# Editing a minibinder against ribosomal protein uL5

The target was large ribosomal subunit protein uL5 from Methanobrevibacter smithii.

Target sequence: MNPMNEVQISKATVSIGVGEAGEKLSRAITLLEQMFDQTPVKTFSKVTNPEFGIRKRQPIACKLTLRGEKADKAIEMVLEGINKNIKPTQFDAQGNLSFGIKEHIDIPGMKYNPDIGIFGMNVSVTFEKPGYRIAKRRIQQKKVPAKHRISKEETMKYMEDNFNVNYVTE

Starting binder: SEEEEENEEMIREYLEYLINLLEKFKNGKISVEEIINILEDMLEELEENDDDDEEIKELIEFVEELLEKVKERRQ

The predicted pose of the binder on its target:
């Protein structure tokens, strides 16, 4: 067994899609700050969508990225809100996982706060293998060599072993 | 043009956010690890919005320099 080929969590990204700027976005930012103890960054629309009144480059969402122990805690917290039920289709071809919750108040211990309201959120879990150089956007990005590529089967096992997720089918 | 005005408005909003963030960091309201994570998120978002715009590229470089300076203070 080669420990350098073991998968581990690189980061967890939590996001709230609000669809509009202003007070609603500010409340979403406040919620994430209170839940995960980090200030989120605003996310800007990449396209104009006249049907929803959205302009390109309009702030419509927020996200934060957690690493280390904070990432593990955030993943566990949101998983509990969905009873740790994950579909295998929520893993992508790179082995990364995306899941979400429609209402944050479904998370055990969450209380409804009328000043903030109710938001859904998405959690994206990015995996890595030790010894792999993380591609930096600033220099030259290279494809990961085949033996360092992460399979869906590896990350599904990781989530079972470390978070006790239940794989369900539709 | 409208596209140039939209880019300028987005850049101004990022700069205002950065100023507020740096003020919180200076006043001890956020930790070194927290500001590093936030700056890395900001870089990722800016790079996704990089439409070959010179001002966006300059902002990316500025945030990268700031991130390096903050990482130096961690040591």
């Amino acid at each position: 067994m080669n420990p350098m080929n073991e998968v581990q969590i690189s980061k967890a990204t939590v996001s709230i899609g609000v669809g509009e700027a202003g007070e609603k976005l500010s409340r979403a930012i406040t919620l994430l700050e209170q839940m995960f103890d980090q200030t989120p960054v605003k996310t800007f629309s990449k396209v104009t969508n006249p049907e929803f009144g959205i302009r390109k480059r309009q702030p419509i969402a927020c996200k934060l990225t957690l690493r280390g122990e904070k990432a593990d805690k955030a993943i566990e917290m949101v998983l509990e809100g969905i009873n740790k039920n994950i579909k295998p289709t929520q893993f992508d071809a790179q082995g990364n996982l995306s899941f979400g919750i429609k209402e944050h108040i479904d998370i055990p211990g969450m209380k409804y706060n009328p000043d903030i309201g109710i938001f859904g959120m998405n959690v994206s879990v990015t995996f890595e293998k030790p010894g792999y150089r993380i591609a930096k956007r600033r220099i030259q990005q290279k494809k990961v060599p085949a033996k360092h590529r992460i399979s869906k089967e590896e990350t599904m096992k990781y989530m079972e072993d470390n978070f006790n997720v239940n794989y369900v089918t539709e | 043009s409208e596209e140039e005005e939209e880019n300028e408005e987005m850049i101004r909003e990022y700069l205002e956010y950065l100023i507020n963030l740096l003020e919180k960091f200076k006043n001890g309201k956020i930790s070194v690890e927290e500001i590093i994570n936030i700056l890395e998120d900001m870089l990722e978002e800016l790079e996704e919005n990089d439409d070959d715009d010179e001002e966006i590229k300059e902002l990316i470089e500025f945030v990268e320099e700031l991130l390096e300076k903050v990482k130096e203070r961690r040591q």

All structures and binding effects here were computed rather than measured, and they could be mistaken.

## Trial 1

Glu40→Leu/Glu68→Gln removed negative charges from the binder's second and third helices. The starting design, the first parent, had no reliable placement on the target, so neither glutamate had a known partner. With these edits, the binder was predicted to grip the target about the same. The variant also lacked a settled pose, and the parent stayed.

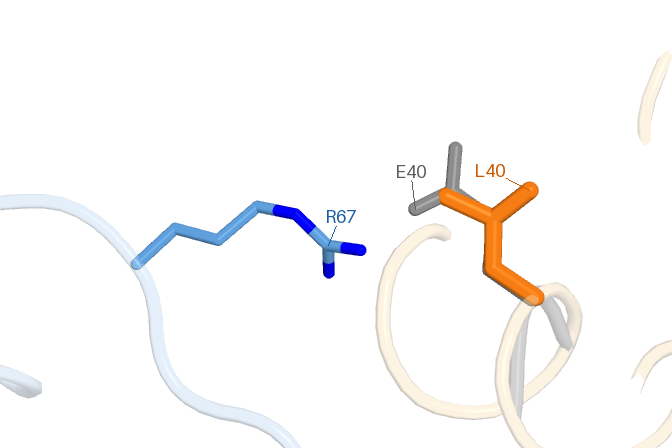
Binder Glu40→Leu near target Arg67, with the old side chain in gray, the new one in orange and target residues in blue. Here and below, any dashes link polar atoms that lie close in one sampled model; the text goes by what most predictions agree on, which may be fewer bonds.

## Trial 2

Met10→Glu put a charge in place of a flexible hydrophobic side chain in helix 1, which had no assignable contacts. Binding was expected to decrease relative to the parent, and the edit was dropped. Losing a nonpolar surface may have mattered, but neither design docked convincingly enough to show it.

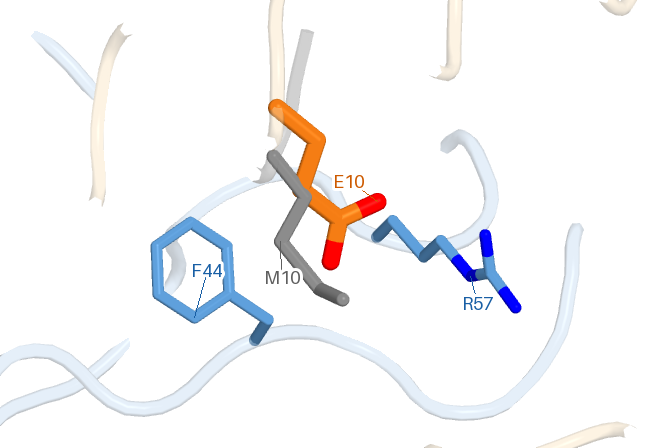
Binder Met10→Glu near target Phe44 and Arg57.

## Trial 3

Met10→Arg/Glu45→Pro changed one residue in each of the first two helices, neither with an established partner. The pair rendered the binder less sticky toward the target in the prediction and was discarded. The pose remained uncertain. Proline tends to disrupt a helix, and position 10 had again received a charge, so either edit could have been responsible.

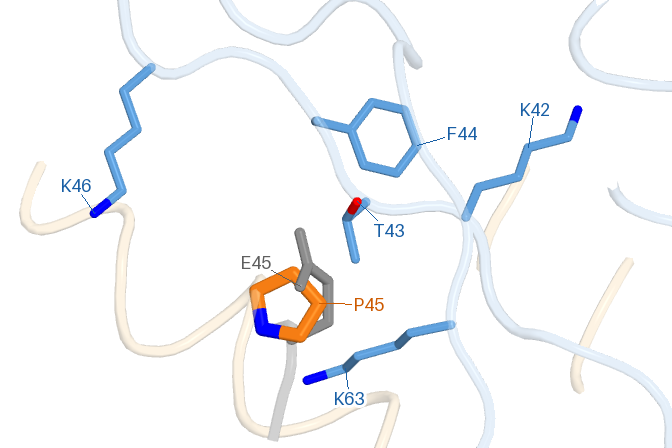
Binder Glu45→Pro near target Lys42, Thr43, Phe44, Lys46 and Lys63.

## Trial 4

Met42→Gln swapped a helix 2 methionine, whose contacts were unknown, for a polar residue of similar length. This amounted to a predicted downgrade to binding, so Met42 stayed. No dependable pose emerged to explain it, though glutamine would be a poorer fit if the methionine helped hold the helices together.

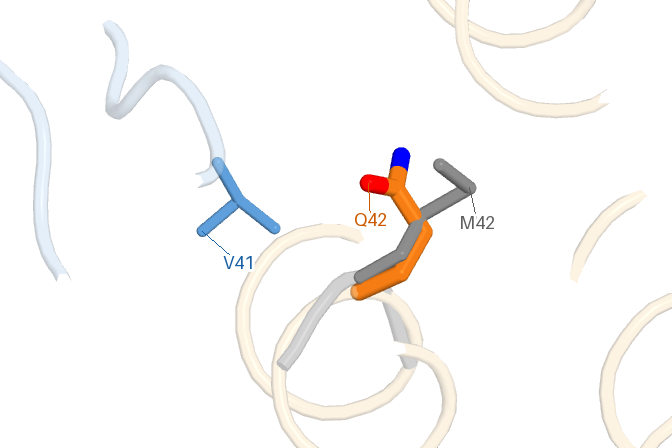
Binder Met42→Gln near target Val41.

## Trial 5

Glu45→Asp/Glu48→Leu shortened one acidic side chain in helix 2 and made another hydrophobic. Neither had a defined place against the target. With both edits, the binder was predicted to grip worse, and the parent was kept. The variant's position was just as unclear, leaving no contacts to account for the loss.

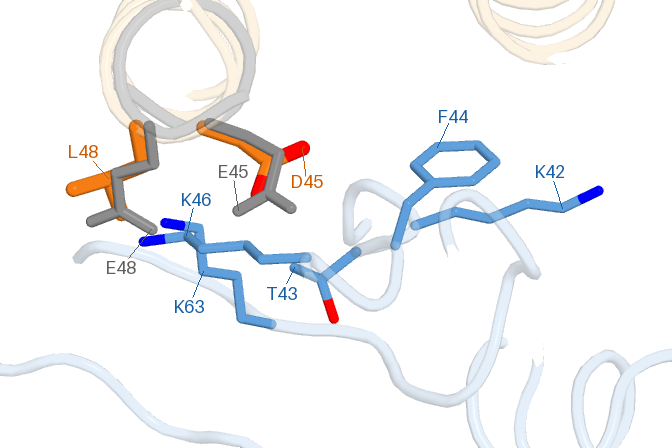
Binder Glu45→Asp/Glu48→Leu near target Lys42, Thr43, Phe44, Lys46 and Lys63.

## Trial 6

Asn37→Asp/Ile38→Val added a charge and trimmed a methyl group at neighboring helix 2 positions, both without known partners. Binding was expected to stay level with the parent, which was retained. These modest changes left the binder without a clear docking site.

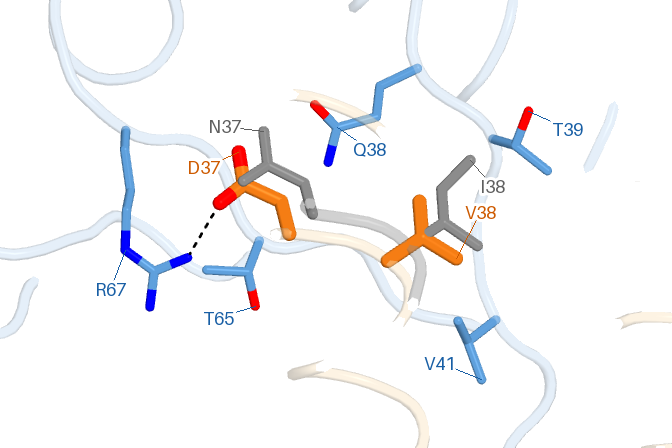
Binder Asn37→Asp/Ile38→Val near target Gln38, Thr39, Val41, Thr65 and Arg67.

## Trial 7

Asn7→Glu/Asn49→Lys replaced neutral amides in helices 1 and 2 with charged side chains. Neither asparagine had contacts that could be trusted. The modelled binder became less sticky toward the target, and both edits were dropped. With the pose still unresolved, the cause was unclear.

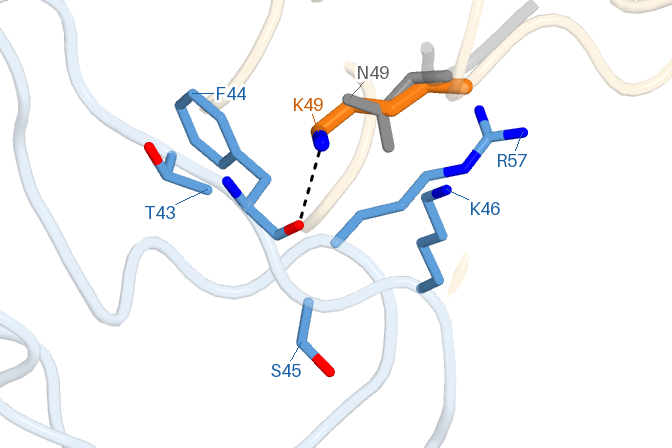
Binder Asn49→Lys near target Thr43, Phe44, Ser45, Lys46 and Arg57.

## Trial 8

Met10→Trp/Leu43→Trp enlarged two hydrophobic residues in helices 1 and 2, again with no known partners. The pair came out as neutral for predicted binding and was not carried forward. Extra aromatic bulk at these positions did not settle the binder onto the target.

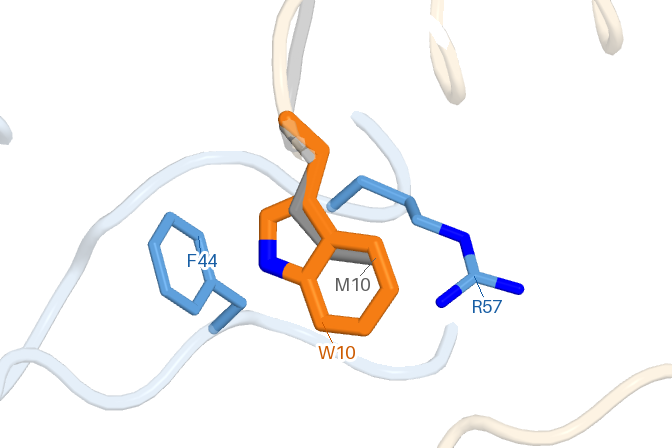
Binder Met10→Trp near target Phe44 and Arg57.

## Trial 9

Glu13→Ile/Glu48→Asp made a helix 1 position hydrophobic and shortened an acid in helix 2. Neither glutamate had an identifiable partner. With these edits, the binder was predicted to grip the target far better, and the variant became the parent.

There was now a credible pose, with Ile13 resting against target Phe44 and Pro59, and Asp48 against target Lys46. Isoleucine plausibly suited that aromatic ring and proline because it could cover them without burying a charge. The edits arrived together, however, so neither could claim the gain alone.

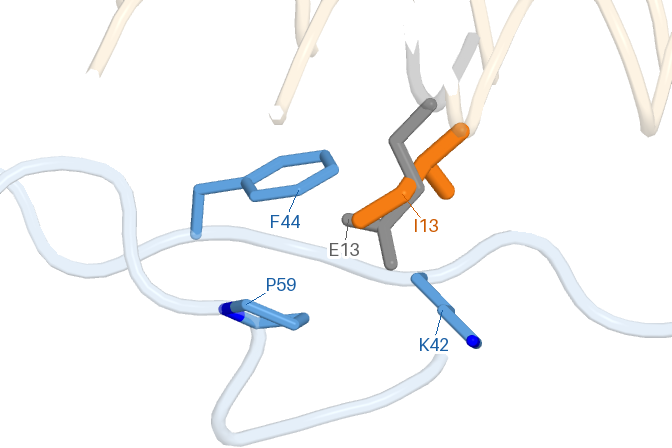
Binder Glu13→Ile near target Lys42, Phe44 and Pro59.

## Trial 10

Ile13→Ser/Asn37→Ser put small polar residues into both interface helices. Ile13 had covered target Phe44 and Pro59, while Asn37 had hydrogen-bonded to target Arg67. Binding was expected to fall far below the parent's, and the variant was rejected. The binder no longer held a definite pose. Serine probably offered too little nonpolar surface at 13 and too little reach at 37, though their shares of the loss could not be separated.

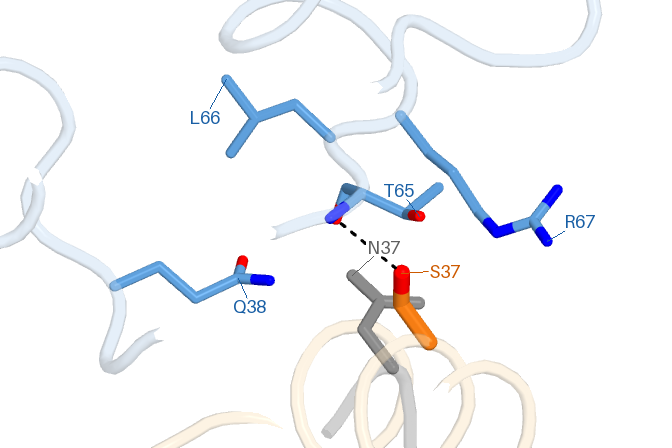
Binder Asn37→Ser near target Gln38, Thr65, Leu66 and Arg67.

## Trial 11

Ile38→Asn/Asp41→Ser altered successive turns of helix 2. Ile38 had leaned on target Gln38. Asp41 had sat against target Val41, Lys63 and Thr65, hydrogen-bonding to both the backbone and side chain of that threonine. The pair rendered the binder far less sticky in the prediction and was discarded, with no reliable pose remaining. Serine likely could not reproduce the aspartate's hydrogen bonds, although making position 38 polar may also have hurt.

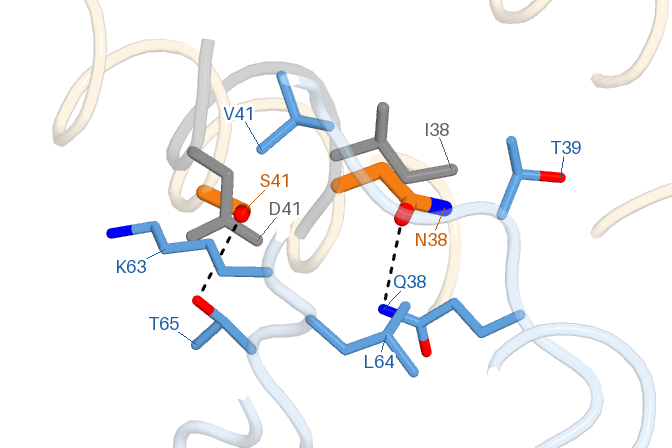
Binder Ile38→Asn/Asp41→Ser near target Gln38, Thr39, Val41, Lys63, Leu64 and Thr65.

## Trial 12

Glu45→Met changed a helix 2 residue that had lain along target Thr43 and Phe44 and hydrogen-bonded to the Phe44 backbone. This was a large predicted downgrade to binding, so Glu45 stayed. This edit alone was enough to unsettle the pose. Methionine has similar reach but is a poor hydrogen-bond acceptor, which suggested that the target's strand needed a polar partner here, even beside a phenylalanine.

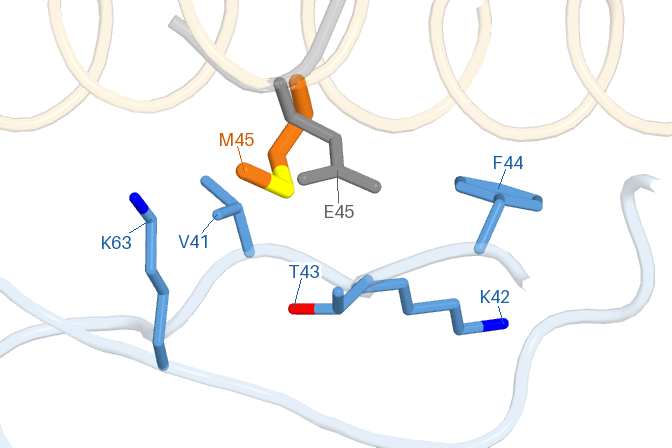
Binder Glu45→Met near target Val41, Lys42, Thr43, Phe44 and Lys63.

## Trial 13

Asp41→Ala/Glu45→Met removed the two helix 2 acids that had hydrogen-bonded to target Thr65 and Phe44, respectively. With both edits, the binder was predicted to grip far worse, and the parent stood. The docking was again uncertain, as might follow from stripping away two polar anchors. Since Glu45→Met had already done this by itself, the trial said little about alanine at 41.

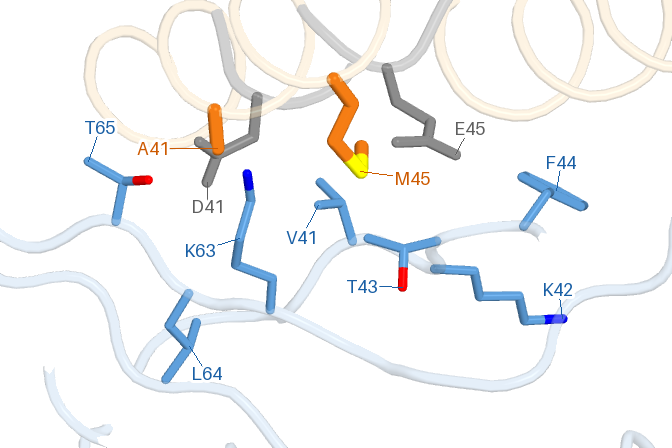
Binder Asp41→Ala/Glu45→Met near target Val41, Lys42, Thr43, Phe44, Lys63, Leu64 and Thr65.

## Trial 14

Glu40→Asp/Glu45→Tyr shortened the acid that had formed a salt bridge with target Arg67 and put an aromatic ring in place of the one bonded to the Phe44 backbone. Binding was expected to decrease sharply relative to the parent, and neither edit was kept. No trustworthy pose survived. Tyrosine probably could not stand in for the carboxylate at 45, much as methionine could not, while the cost of the shorter Asp40 remained unknown.

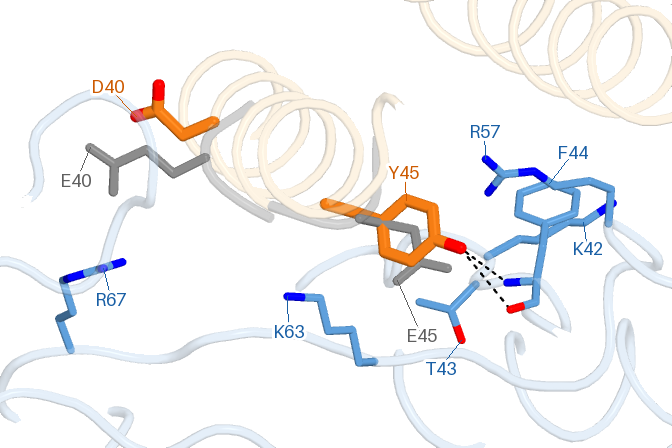
Binder Glu40→Asp/Glu45→Tyr near target Lys42, Thr43, Phe44, Arg57, Lys63 and Arg67.

## Trial 15

Tyr17→Leu replaced a helix 1 residue that had touched target Thr39 and Val41 and hydrogen-bonded to the backbone of target Thr39 and Pro40. The edit rendered the modelled binder far stickier toward the target, and this variant became the parent.

Leu17 kept only the contact with target Val41. Elsewhere, binder Met10 gained a contact with target Arg57, and binder Asp41 gained one with target Leu64. The smaller side chain may have let both helices seat more closely, outweighing the lost hydrogen bonds.

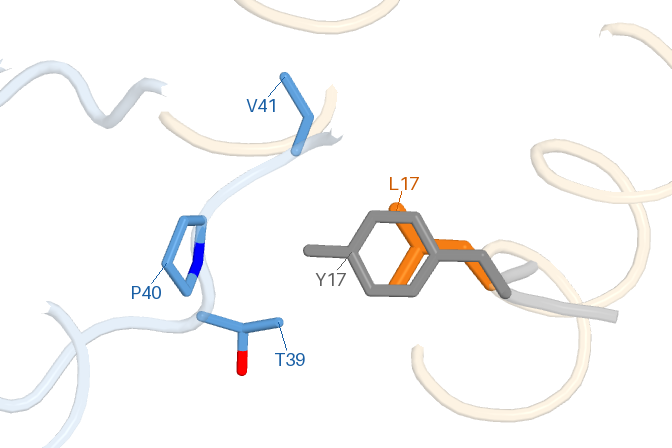
Binder Tyr17→Leu near target Thr39, Pro40 and Val41.

## Trial 16

Val32→Ile added a methyl group early in helix 2, where the valine had made no consistent contact with the target. It was a neutral edit for predicted binding and was not adopted. Ile32 also stayed clear of the target, which probably explained the indifference. Binder Asp48 regained its contact with target Lys46, apparently to no benefit.

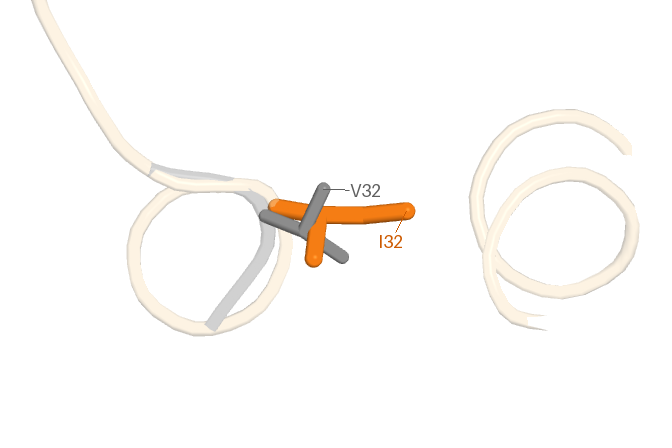
Binder Val32→Ile, with no target residue close enough to be drawn.

## Trial 17

Ile38→Val trimmed the helix 2 side chain that had rested on target Gln38. With this edit, the binder was predicted to grip about the same, and the parent was unchanged. Val38 touched target Thr39 instead, suggesting that this loop could accommodate either branched hydrophobic residue.

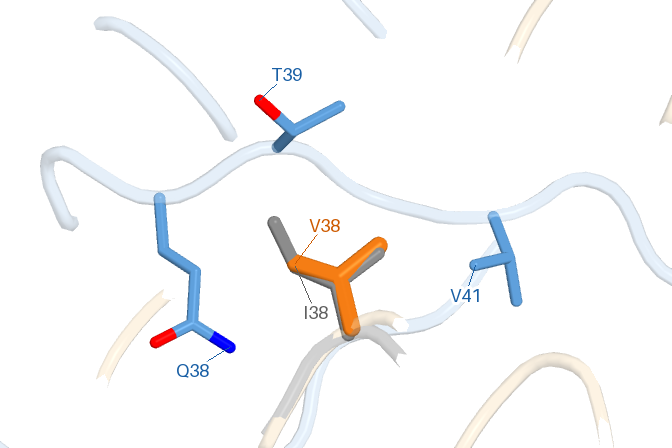
Binder Ile38→Val near target Gln38, Thr39 and Val41.

## Trial 18

Ile38→Val/Met42→Gln combined the same trim beside target Gln38 with a polar replacement for Met42, which had only grazed target Val41. Binding was expected to drop far below the parent's, and the variant was rejected.

Val38 touched target Gln38 and Thr39, and Gln42 still only brushed target Val41. Binder Lys24 gained a salt bridge with target Glu33, but binder Tyr14 lost its hydrogen bond to the target's Lys42 backbone, and binder Asp41 lost contact with target Lys63. Because Ile38→Val alone was neutral, Met42→Gln was the likely cause, in line with trial 4. The methionine may have supported the helix packing that positioned other interface residues.

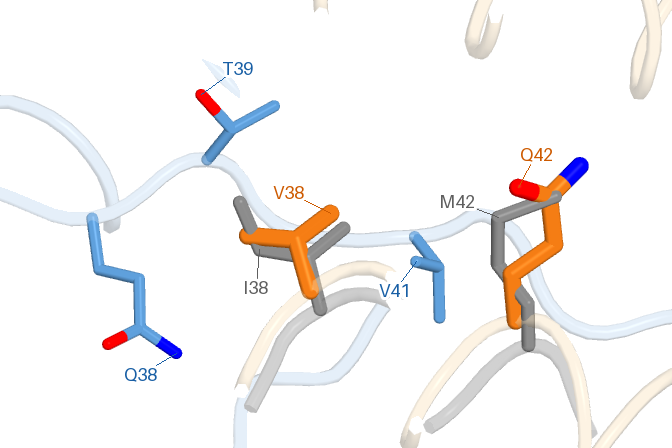
Binder Ile38→Val/Met42→Gln near target Gln38, Thr39 and Val41.

## What the predictions favored

The best design came from trial 15 and carried Glu13→Ile/Tyr17→Leu/Glu48→Asp. It had a confidently modelled interface and was predicted to bind far better than the start.

Final binder: SEEEEENEEMIRIYLELLINLLEKFKNGKISVEEIINILEDMLEELEDNDDDDEEIKELIEFVEELLEKVKERRQ

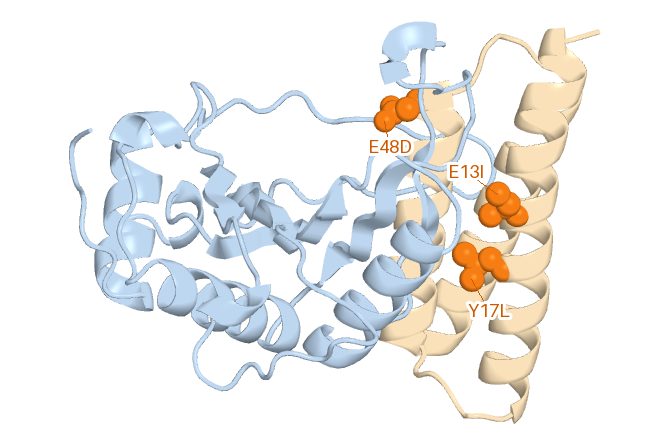
The whole final complex, with the target in pale blue, the binder in pale orange and side chains that differ from the start as orange spheres.

From helix 1, the predictions favored hydrophobic side chains of moderate size. Binder Met10, Ile13 and Tyr14 gathered around target Phe44, with Ile13 also covering Pro59 and Tyr14 bonding to the Lys42 backbone. Against target Val41, leucine at 17 was preferred to tyrosine.

From helix 2, they favored polar partners for the target's strands, above all Glu45 at the Phe44 backbone, and probably Asp41 at Thr65. Acids also met the surrounding positive charges: binder Glu40 paired with target Arg67, Glu44 with Lys63, and the loop residue Asp51 with Lys56 and Arg57, though none was tested alone. Binder Asn7 and Asn49 hydrogen-bonded to target Arg57, and Asn37 to Gln38 and Arg67. Asp48 had no steady contact in the final model, and position 38 accepted isoleucine or valine.

The predictions argued against methionine in place of Glu45, glutamate at 10, and glutamine at the seemingly peripheral Met42. Less certainly, since the evidence came from paired edits, they disfavored tyrosine at 45 and serine at 13, 37 or 41.